The starting design was an antibody Fv of 226 residues directed against the bacterial UPF0250 protein B1C78_07980. All structures and binding outcomes described here were computed rather than measured.

Target sequence: MSDEGIMQFPCRFPLKVMGPAVPEFSERVAEIVERHAPGTPDDAYSRRPSSGGRYLAITVVVEARSQAQLDALYRELNACELVTMVL

Starting design: VH: QITLKESGPTLVKPTQTLTLTCTFSGFSASSIGFFISWIRQPPGKALEWLALINVIDKEYNNPSLKSRLTVTKDTSKNQVVLTMTNMDPVDTATYYCARLLTNGMYDYWGQGTLVTVSS VL: DIQMTQSPSSLSTSVGDRVTITCRASQGFDDDLAWYQQKPGKAPKLLIYEASKLHSGVASRFSGSGSGTDFTFTISSLQPEDVATYFCQQLELSFITFGQGTKLEIK

Predicted starting complex, target first:
Amino acid sequence: MSDEGIMQFPCRFPLKVMGPAVPEFSERVAEIVERHAPGTPDDAYSRRPSSGGRYLAITVVVEARSQAQLDALYRELNACELVTMVL
Amino acid sequence: QITLKESGPTLVKPTQTLTLTCTFSGFSASSIGFFISWIRQPPGKALEWLALINVIDKEYNNPSLKSRLTVTKDTSKNQVVLTMTNMDPVDTATYYCARLLTNGMYDYWGQGTLVTVSS
Amino acid sequence: DIQMTQSPSSLSTSVGDRVTITCRASQGFDDDLAWYQQKPGKAPKLLIYEASKLHSGVASRFSGSGSGTDFTFTISSLQPEDVATYFCQQLELSFITFGQGTKLEIK
Repeated sequence: MSDEGIMQFPCRFPLKVMGPAVPEFSERVAEIVERHAPGTPDDAYSRRPSSGGRYLAITVVVEARSQAQLDALYRELNACELVTMVL
Repeated sequence: QITLKESGPTLVKPTQTLTLTCTFSGFSASSIGFFISWIRQPPGKALEWLALINVIDKEYNNPSLKSRLTVTKDTSKNQVVLTMTNMDPVDTATYYCARLLTNGMYDYWGQGTLVTVSS
Repeated sequence: DIQMTQSPSSLSTSVGDRVTITCRASQGFDDDLAWYQQKPGKAPKLLIYEASKLHSGVASRFSGSGSGTDFTFTISSLQPEDVATYFCQQLELSFITFGQGTKLEIK
């Protein structure tokens, strides 16, 4: 990701999604990612719990093929009730 | 070269609504991978995050100020606008806009604008 | 309610000394922490990101370390131009939190 420029597609794009540390959150994120970026491998995900263990940050590196794909993915993640923030 | 600049009134009266504009160049408001954030700093005090707007116009706000804040984006003008209602003297601060990257850091900041709230 | 506690609040020391500043988060994600320098009347400048990575163009005397809730910022040998306020910042849960700052002076 360039700190100055317009993205060139296709590219690898790291999404960060935060929510409660419950299995439902991880499962919901994976479902949404699969709908918009099918075939994202398990090793594209990394998970970091908060220091108190109540919250989870999931980073998933998706293969982004268009601006429209990323916009749709962001919108569905932001609409998920378990998601507190998407970056 | 990346720049951000805050503009708007420097003096407002209590109960008035503050409108500040962040104008930026060297990157596009429609680009993925960064966000525009508003942050304030009362004189001699800590920085306080106010709001963030992401690529799909989703607004995230400091929960202590949520009912008072609106952030909008105009991609054709490379501008982000903060509106803050019901201003009070405790809201006197330097207001910054800054670019947030997806790893949670601010790599570029505007120079800031001091807004004084007084009768 | 995520809080960043930074210590000390001020520090006065000599050119050439090692400076250490700490941040503690009540909750947080350990690699989302950044350190900034702010000089009077100026906007903050990013020094360290992801707890320990040096931002481009930043002098190598600055460094960061830590994980979990405890993070440390170090200046290995204080220079006169390092007089400033230093603060940490973390992305936590659904919002962004700053430490209250450490004012660094030369005695």

Residues are numbered sequentially along each chain, not by an antibody scheme. In the starting model, VH lay against a target helix and the C-terminal strand. VH Ile32 packed against target Met7, Phe13 and Leu70, while VH Phe35, Val55 and Ile56 gathered around target Tyr74. VH Tyr60 hydrogen-bonded to target Asn78, and VH Phe35 and Thr102 met target Leu87.

In VL, Gly28 formed backbone hydrogen bonds with target Ser51, and Phe29 sat among target Met18, Arg48 to Ser50 and Tyr55 to Ala57. VL Asp31 and Asp32 formed salt bridges to the basic patch of target Lys16 and Arg48. VL Leu91 covered target Met18, Met85 and Leu87, and VL Leu93 rested on target Tyr55.

## Trial 1

Variant VH Leu52Lys had sharply decreased predicted affinity relative to the starting design. The CDR-H2 leucine had only grazed target Met85 and Leu87, and the lysine variant could not be placed on the target with confidence. A charge may be poorly tolerated beside these nonpolar residues, but no reliable structure supported that inference.

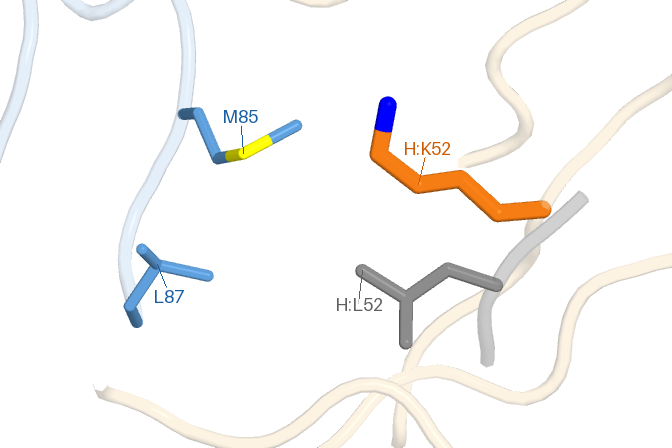
VH Leu52Lys near target Met85 and Leu87, with the old side chain in gray, the new one in orange and target residues in blue. Throughout, dashed lines are the polar contacts of just the one model drawn; the text follows the consensus of the predictions, so the two can differ.

## Trial 2

VL Gln27Tyr was predicted to make binding neither tighter nor looser than in the starting design. The CDR-L1 glutamine brushed target Ser51 and Tyr55, and the tyrosine brushed only Ser51, so the ring added no substantial packing.

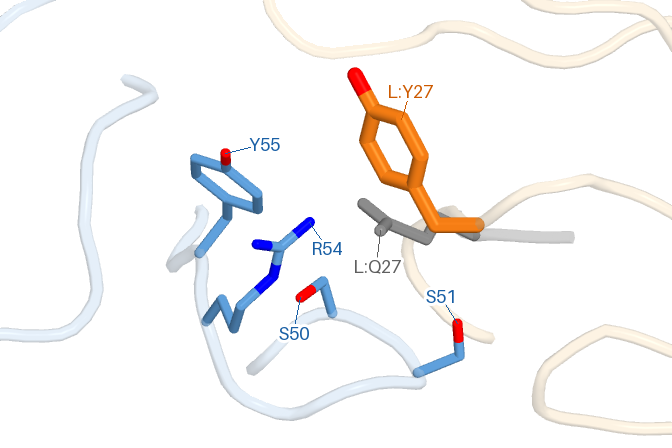
VL Gln27Tyr with target Ser50, Ser51, Arg54 and Tyr55.

## Trial 3

VH Tyr60Arg left the modelled complex about as stable as the starting one. The CDR-H2 tyrosine had packed against target Met85 and hydrogen-bonded to Asn78 and the Val86 backbone. Arginine instead bonded to the target Thr84 backbone in a shifted pose. VH Lys58 gained a bond to the target Asn78 backbone, while VH Ile32 and VL Asp31 lost some packing, apparently an even exchange.

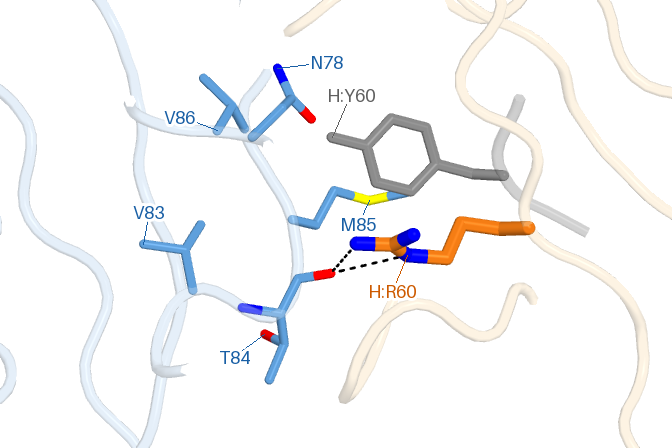
VH Tyr60Arg with target Asn78, Thr84, Met85 and Val86.

## Trial 4

Variant VH Ile56Phe roughly matched the starting design in predicted affinity. This CDR-H2 position kept its contact with target Tyr74 but traded Arg75 for Asp71 along the helix. VH Val55 lost target Tyr74 and VH Ile32 lost target Met7, which may have offset any benefit from the ring.

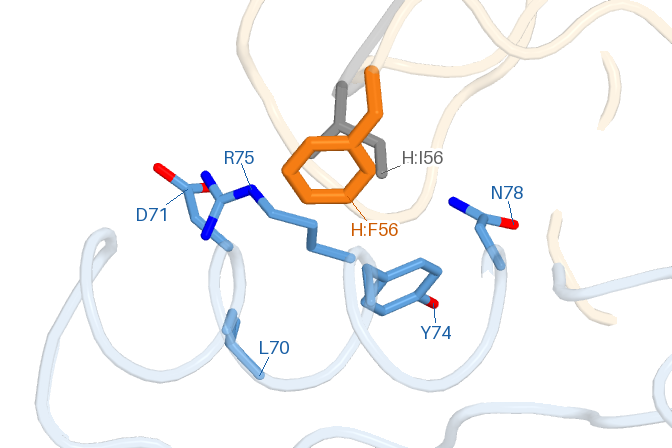
VH Ile56Phe beside target Asp71, Tyr74 and Arg75.

## Trial 5

VH Phe35Thr was predicted to give a tighter binder than the starting design and was carried forward. The CDR-H1 phenylalanine had packed against target Tyr74 and Leu87, whereas threonine scarcely reached Leu87. VH Leu100 replaced VH Thr102 against that leucine, and VL Phe29 lost its packing with target Arg48. The neighbouring loop may have settled more favorably, but the contacts did not clearly explain the gain.

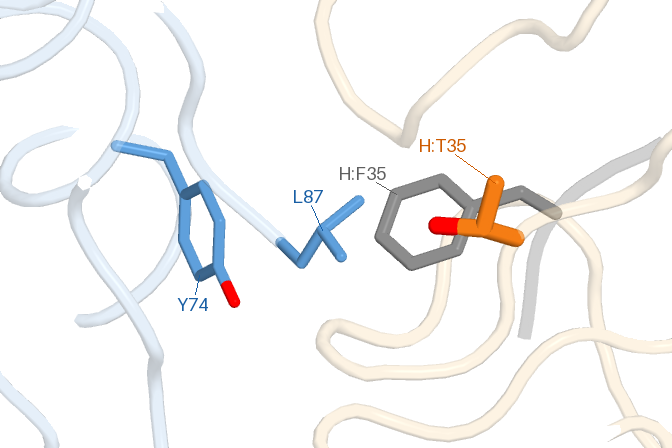
VH Phe35Thr with target Tyr74 and Leu87.

## Trial 6

VL Leu93Val left computed stability essentially unchanged from the best design so far. The shorter CDR-L3 side chain kept target Tyr55 and added packing and a backbone hydrogen bond with target Thr84. These extra contacts brought no evident advantage, and leucine was retained.

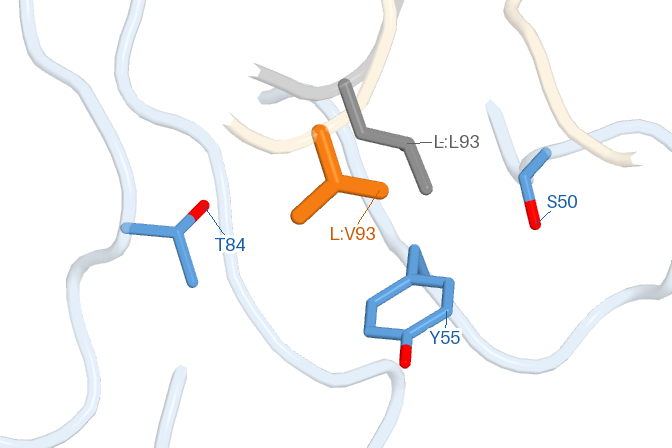
VL Leu93Val with target Ser50, Tyr55 and Thr84.

## Trial 7

Variant VL Leu93Gly had about the same predicted affinity as the best design so far. Glycine gave up the packing against target Tyr55 but bonded through its backbone to target Thr84. VH Leu52 gained target Met85, while VH Val55 lost target Tyr74 and VL Asp32 lost its salt bridge to target Arg48. The leucine side chain appeared dispensable in this setting.

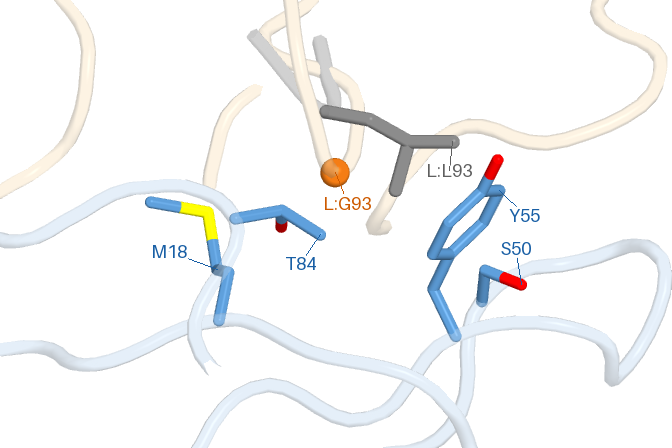
VL Leu93Gly with target Met18, Ser50, Tyr55 and Thr84.

## Trial 8

VL Glu92Phe was predicted to tighten binding relative to the best design so far and was kept alongside VH Phe35Thr. The CDR-L3 glutamate had made only marginal contact with target Met18, whereas phenylalanine packed against target Ser50 and Tyr55. The gain plausibly came from replacing a little-used charge with a ring that could cover an aromatic surface.

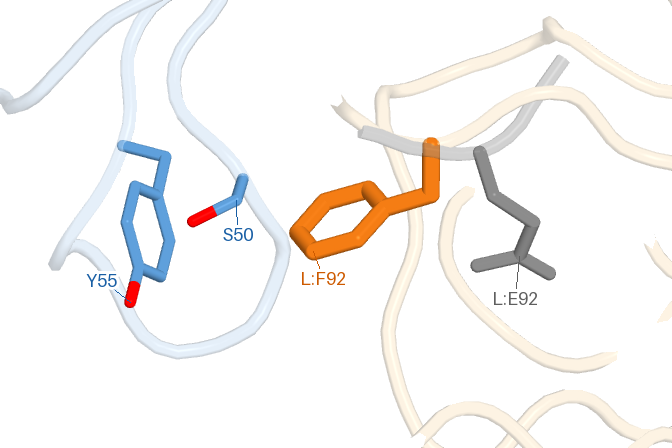
VL Glu92Phe beside target Ser50 and Tyr55.

## Trial 9

VL Phe29Lys strongly destabilized the modelled complex relative to the best design so far. The CDR-L1 ring had nestled among target Met18, Arg48, Pro49, Ser50, Tyr55, Leu56 and Ala57. Lysine kept only the Pro49 packing and placed a positive charge near target Lys16 and Arg48, and the salt bridge from VL Asp32 to Lys16 disappeared. Lost packing and charge repulsion probably both contributed.

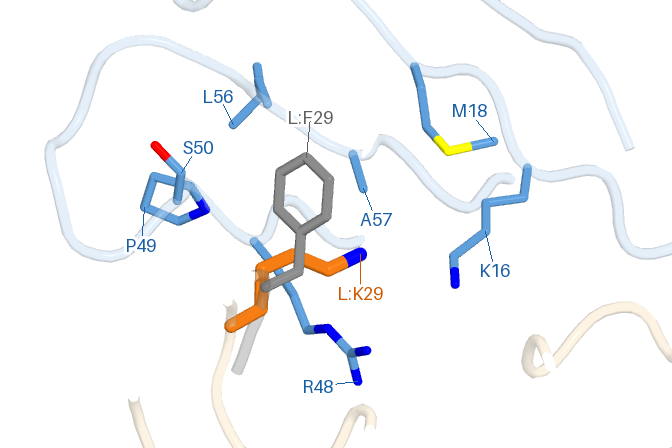
VL Phe29Lys among target Lys16, Met18, Arg48, Pro49, Ser50, Leu56 and Ala57.

## Trial 10

Variant VH Thr35Phe + Val55Tyr had increased predicted affinity relative to the best design so far, and both mutations were carried forward. VH Thr35 by then had no persistent target contact, and the restored phenylalanine packed against target Leu87. In CDR-H2, tyrosine preserved the valine's packing with target Tyr74 and added a hydrogen bond to Asp71, which a valine side chain cannot make. VH Lys58 also gained a bond to the target Asn78 backbone. Because the mutations came together, neither could be credited alone.

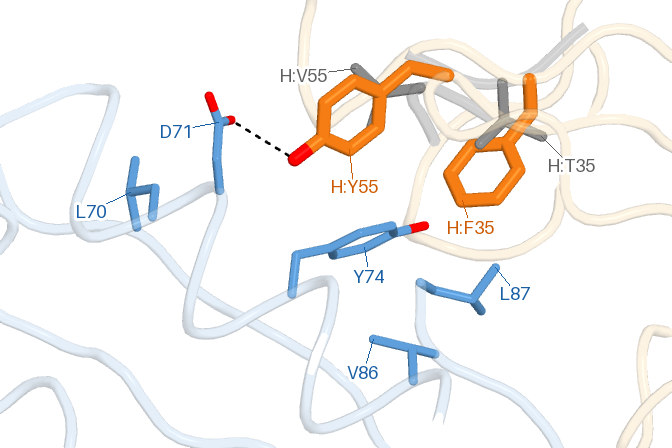
VH Thr35Phe + Val55Tyr with target Leu70, Asp71, Tyr74, Val86 and Leu87.

## Trial 11

VL Ala51Val was predicted to bind neither more tightly nor more loosely than the best design so far. Neither residue at this CDR-L2 position held a lasting target contact. VL Asp31 gained a salt bridge to target Lys16 as VL Asp32 lost one to target Arg48, suggesting that the charge pairs merely rearranged.

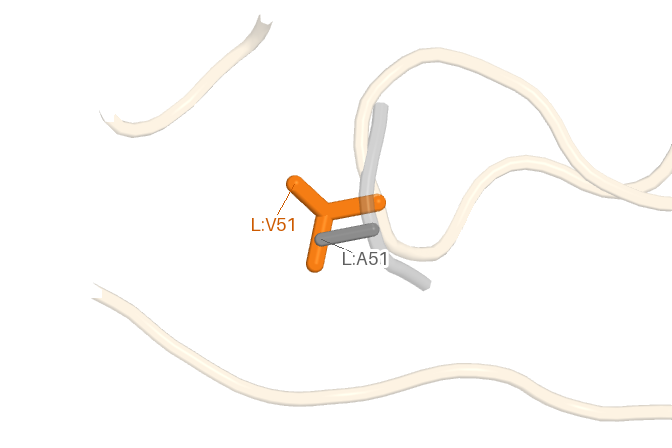
VL Ala51Val, with no target residue close enough to be drawn.

## Trial 12

VH Phe35Arg left the modelled complex about as stable as that of the best design so far. Arginine packed against target Leu87 as phenylalanine had, presumably through its aliphatic stem. An aromatic ring therefore seemed unnecessary here, although phenylalanine was retained.

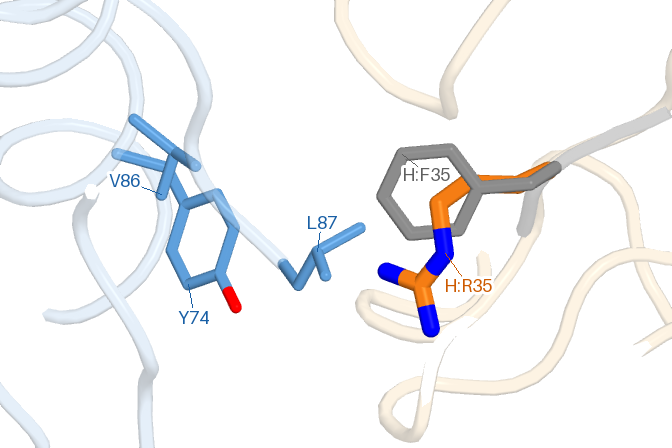
VH Phe35Arg with target Tyr74, Val86 and Leu87.

## Trial 13

Variant VH Ile32Val + Ile56Leu roughly matched the best design so far in predicted affinity. In CDR-H1, valine kept target Phe13, Leu70 and Tyr74 and added Met7. In CDR-H2, leucine kept target Arg75 but exchanged Tyr74 and Asn78 for Asp71, and VH Lys58 lost its bond to the Asn78 backbone. The conservative pair was tolerated, though opposing effects could have cancelled.

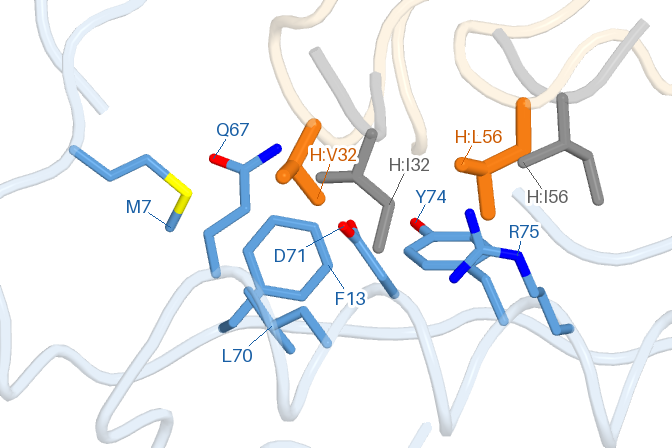
VH Ile32Val + Ile56Leu with target Met7, Phe13, Leu70, Asp71, Tyr74 and Arg75.

## Trial 14

VH Asn103Gln + Asp107Ala made predicted binding neither tighter nor looser than in the best design so far. Neither CDR-H3 position engaged the target consistently before or after mutation, which may explain why even removing a charge had little effect.

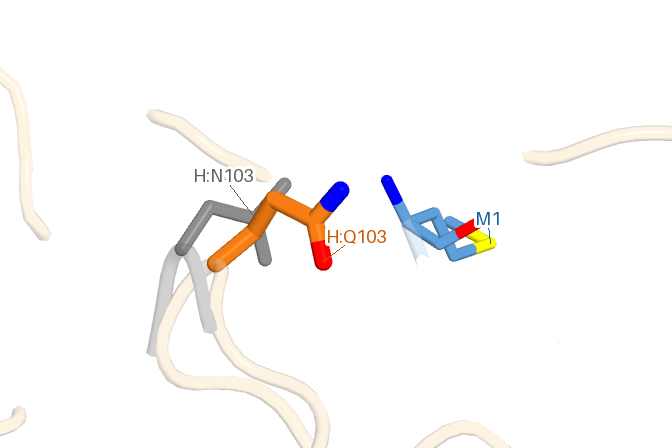
VH Asn103Gln with target Met1.

## Trial 15

VH Thr102Gly left computed stability close to that of the best design so far. The CDR-H3 threonine had rested against target Leu87, whereas glycine only skimmed Lys16 and Leu87. That packing apparently contributed little, perhaps because VH Phe35 and VL Leu91 also covered the target leucine.

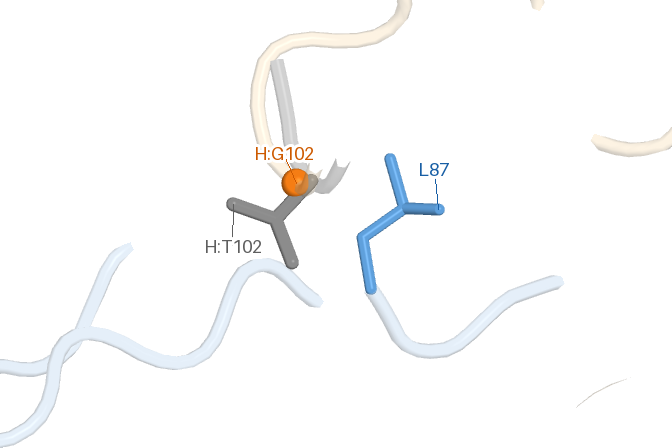
VH Thr102Gly beside target Leu87.

## Trial 16

Variant VL Asp32Asn had predicted affinity similar to that of the best design so far. Salt bridges from this CDR-L1 position to target Lys16 and Arg48 gave way to a hydrogen bond with Lys16. Neighbouring VL Asp31 gained a salt bridge to target Lys16 and packing against Arg48, and so may have compensated for the missing charge.

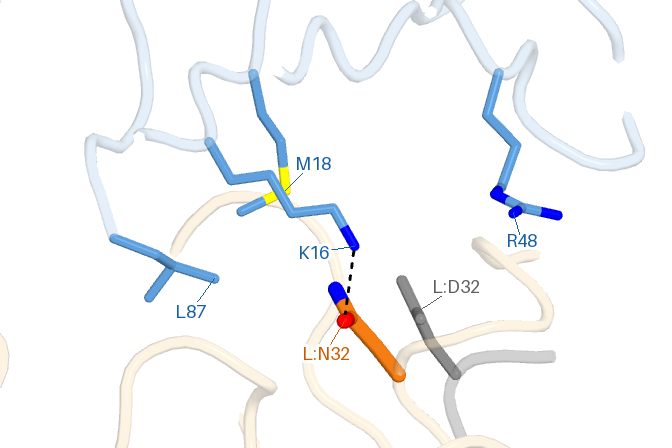
VL Asp32Asn with target Lys16, Met18, Arg48 and Leu87.

## Trial 17

VL Leu93Phe was predicted to give a looser binder than the best design so far. Leucine had contacted target Met18, Tyr55 and Thr84, and the ring kept the first two while trading Thr84 for Gly19 and Leu56. VL Leu91 gained target Met85, but VL Phe29 lost target Met18 and VH Lys58 lost its packing with target Asn78. Since valine and glycine had been tolerated in an earlier design, the bulkier ring may have crowded its neighbours.

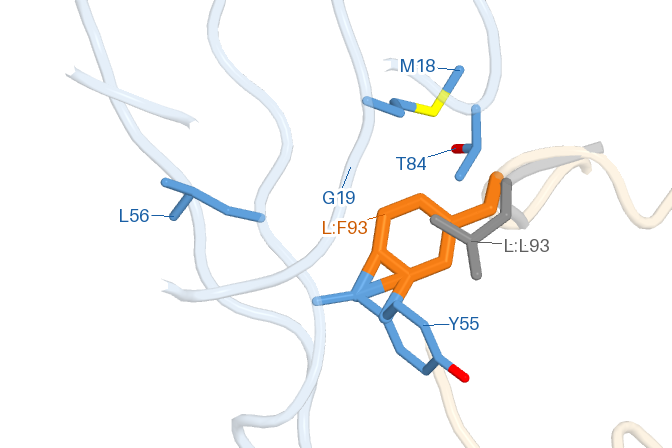
VL Leu93Phe with target Met18, Gly19, Tyr55, Leu56 and Thr84.

## Trial 18

VH Thr102Trp left the modelled complex about as stable as that of the best design so far. Tryptophan lay against target Pro14 instead of Leu87. Together with the glycine result, this suggested that the position was largely indifferent to side-chain size.

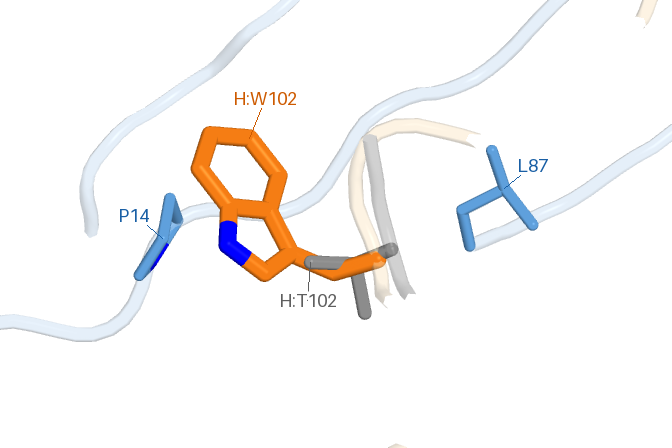
VH Thr102Trp with target Pro14 and Leu87.

## Final design and target preferences

The best design overall came from trial 10 and was predicted to bind far better than the start, with a confidently modelled interface. Because VH position 35 had returned to phenylalanine, its net mutations were VH Val55Tyr + VL Glu92Phe.

Final design: VH: QITLKESGPTLVKPTQTLTLTCTFSGFSASSIGFFISWIRQPPGKALEWLALINYIDKEYNNPSLKSRLTVTKDTSKNQVVLTMTNMDPVDTATYYCARLLTNGMYDYWGQGTLVTVSS VL: DIQMTQSPSSLSTSVGDRVTITCRASQGFDDDLAWYQQKPGKAPKLLIYEASKLHSGVASRFSGSGSGTDFTFTISSLQPEDVATYFCQQLFLSFITFGQGTKLEIK

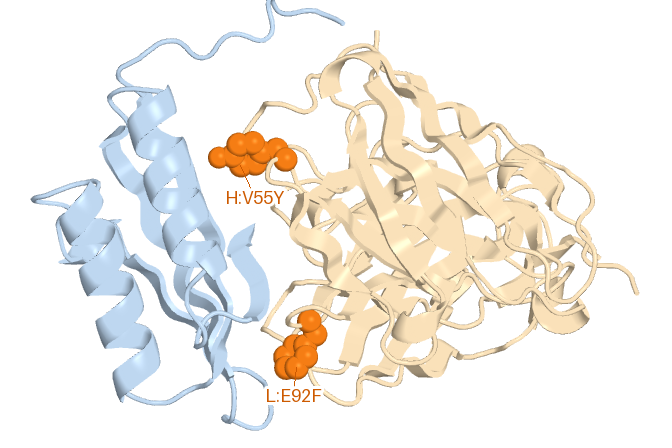
The final complex, with the target in pale blue, the binder in pale orange and the side chains that differ from the start as orange spheres.

The predictions favored aromatic packing around target Ser50 and Tyr55, supplied by VL Phe29 and Phe92, with VL Gly28 bonded to the adjoining target loop. Acidic residues at VL 31 and 32 complemented target Lys16 and Arg48, although asparagine sufficed at 32 while Asp31 remained. Along the target helix, the favored design offered an aliphatic residue at VH 32, a hydrophobic one at VH 56, and a tyrosine at VH 55 that both packed against target Tyr74 and bonded to Asp71, though its separate effect was not tested. VH Asn54, Lys58 and Tyr60 added hydrogen bonds to that helix, and VL Leu91 covered the nonpolar target strands.

VH 102 accepted very different side chains, and VH 35 showed no simple preference. The predictions argued against lysine at VL 29 beside the target's basic patch, lysine at VH 52 near target Met85 and Leu87, and a bulky ring at VL 93, where leucine or something smaller fared better.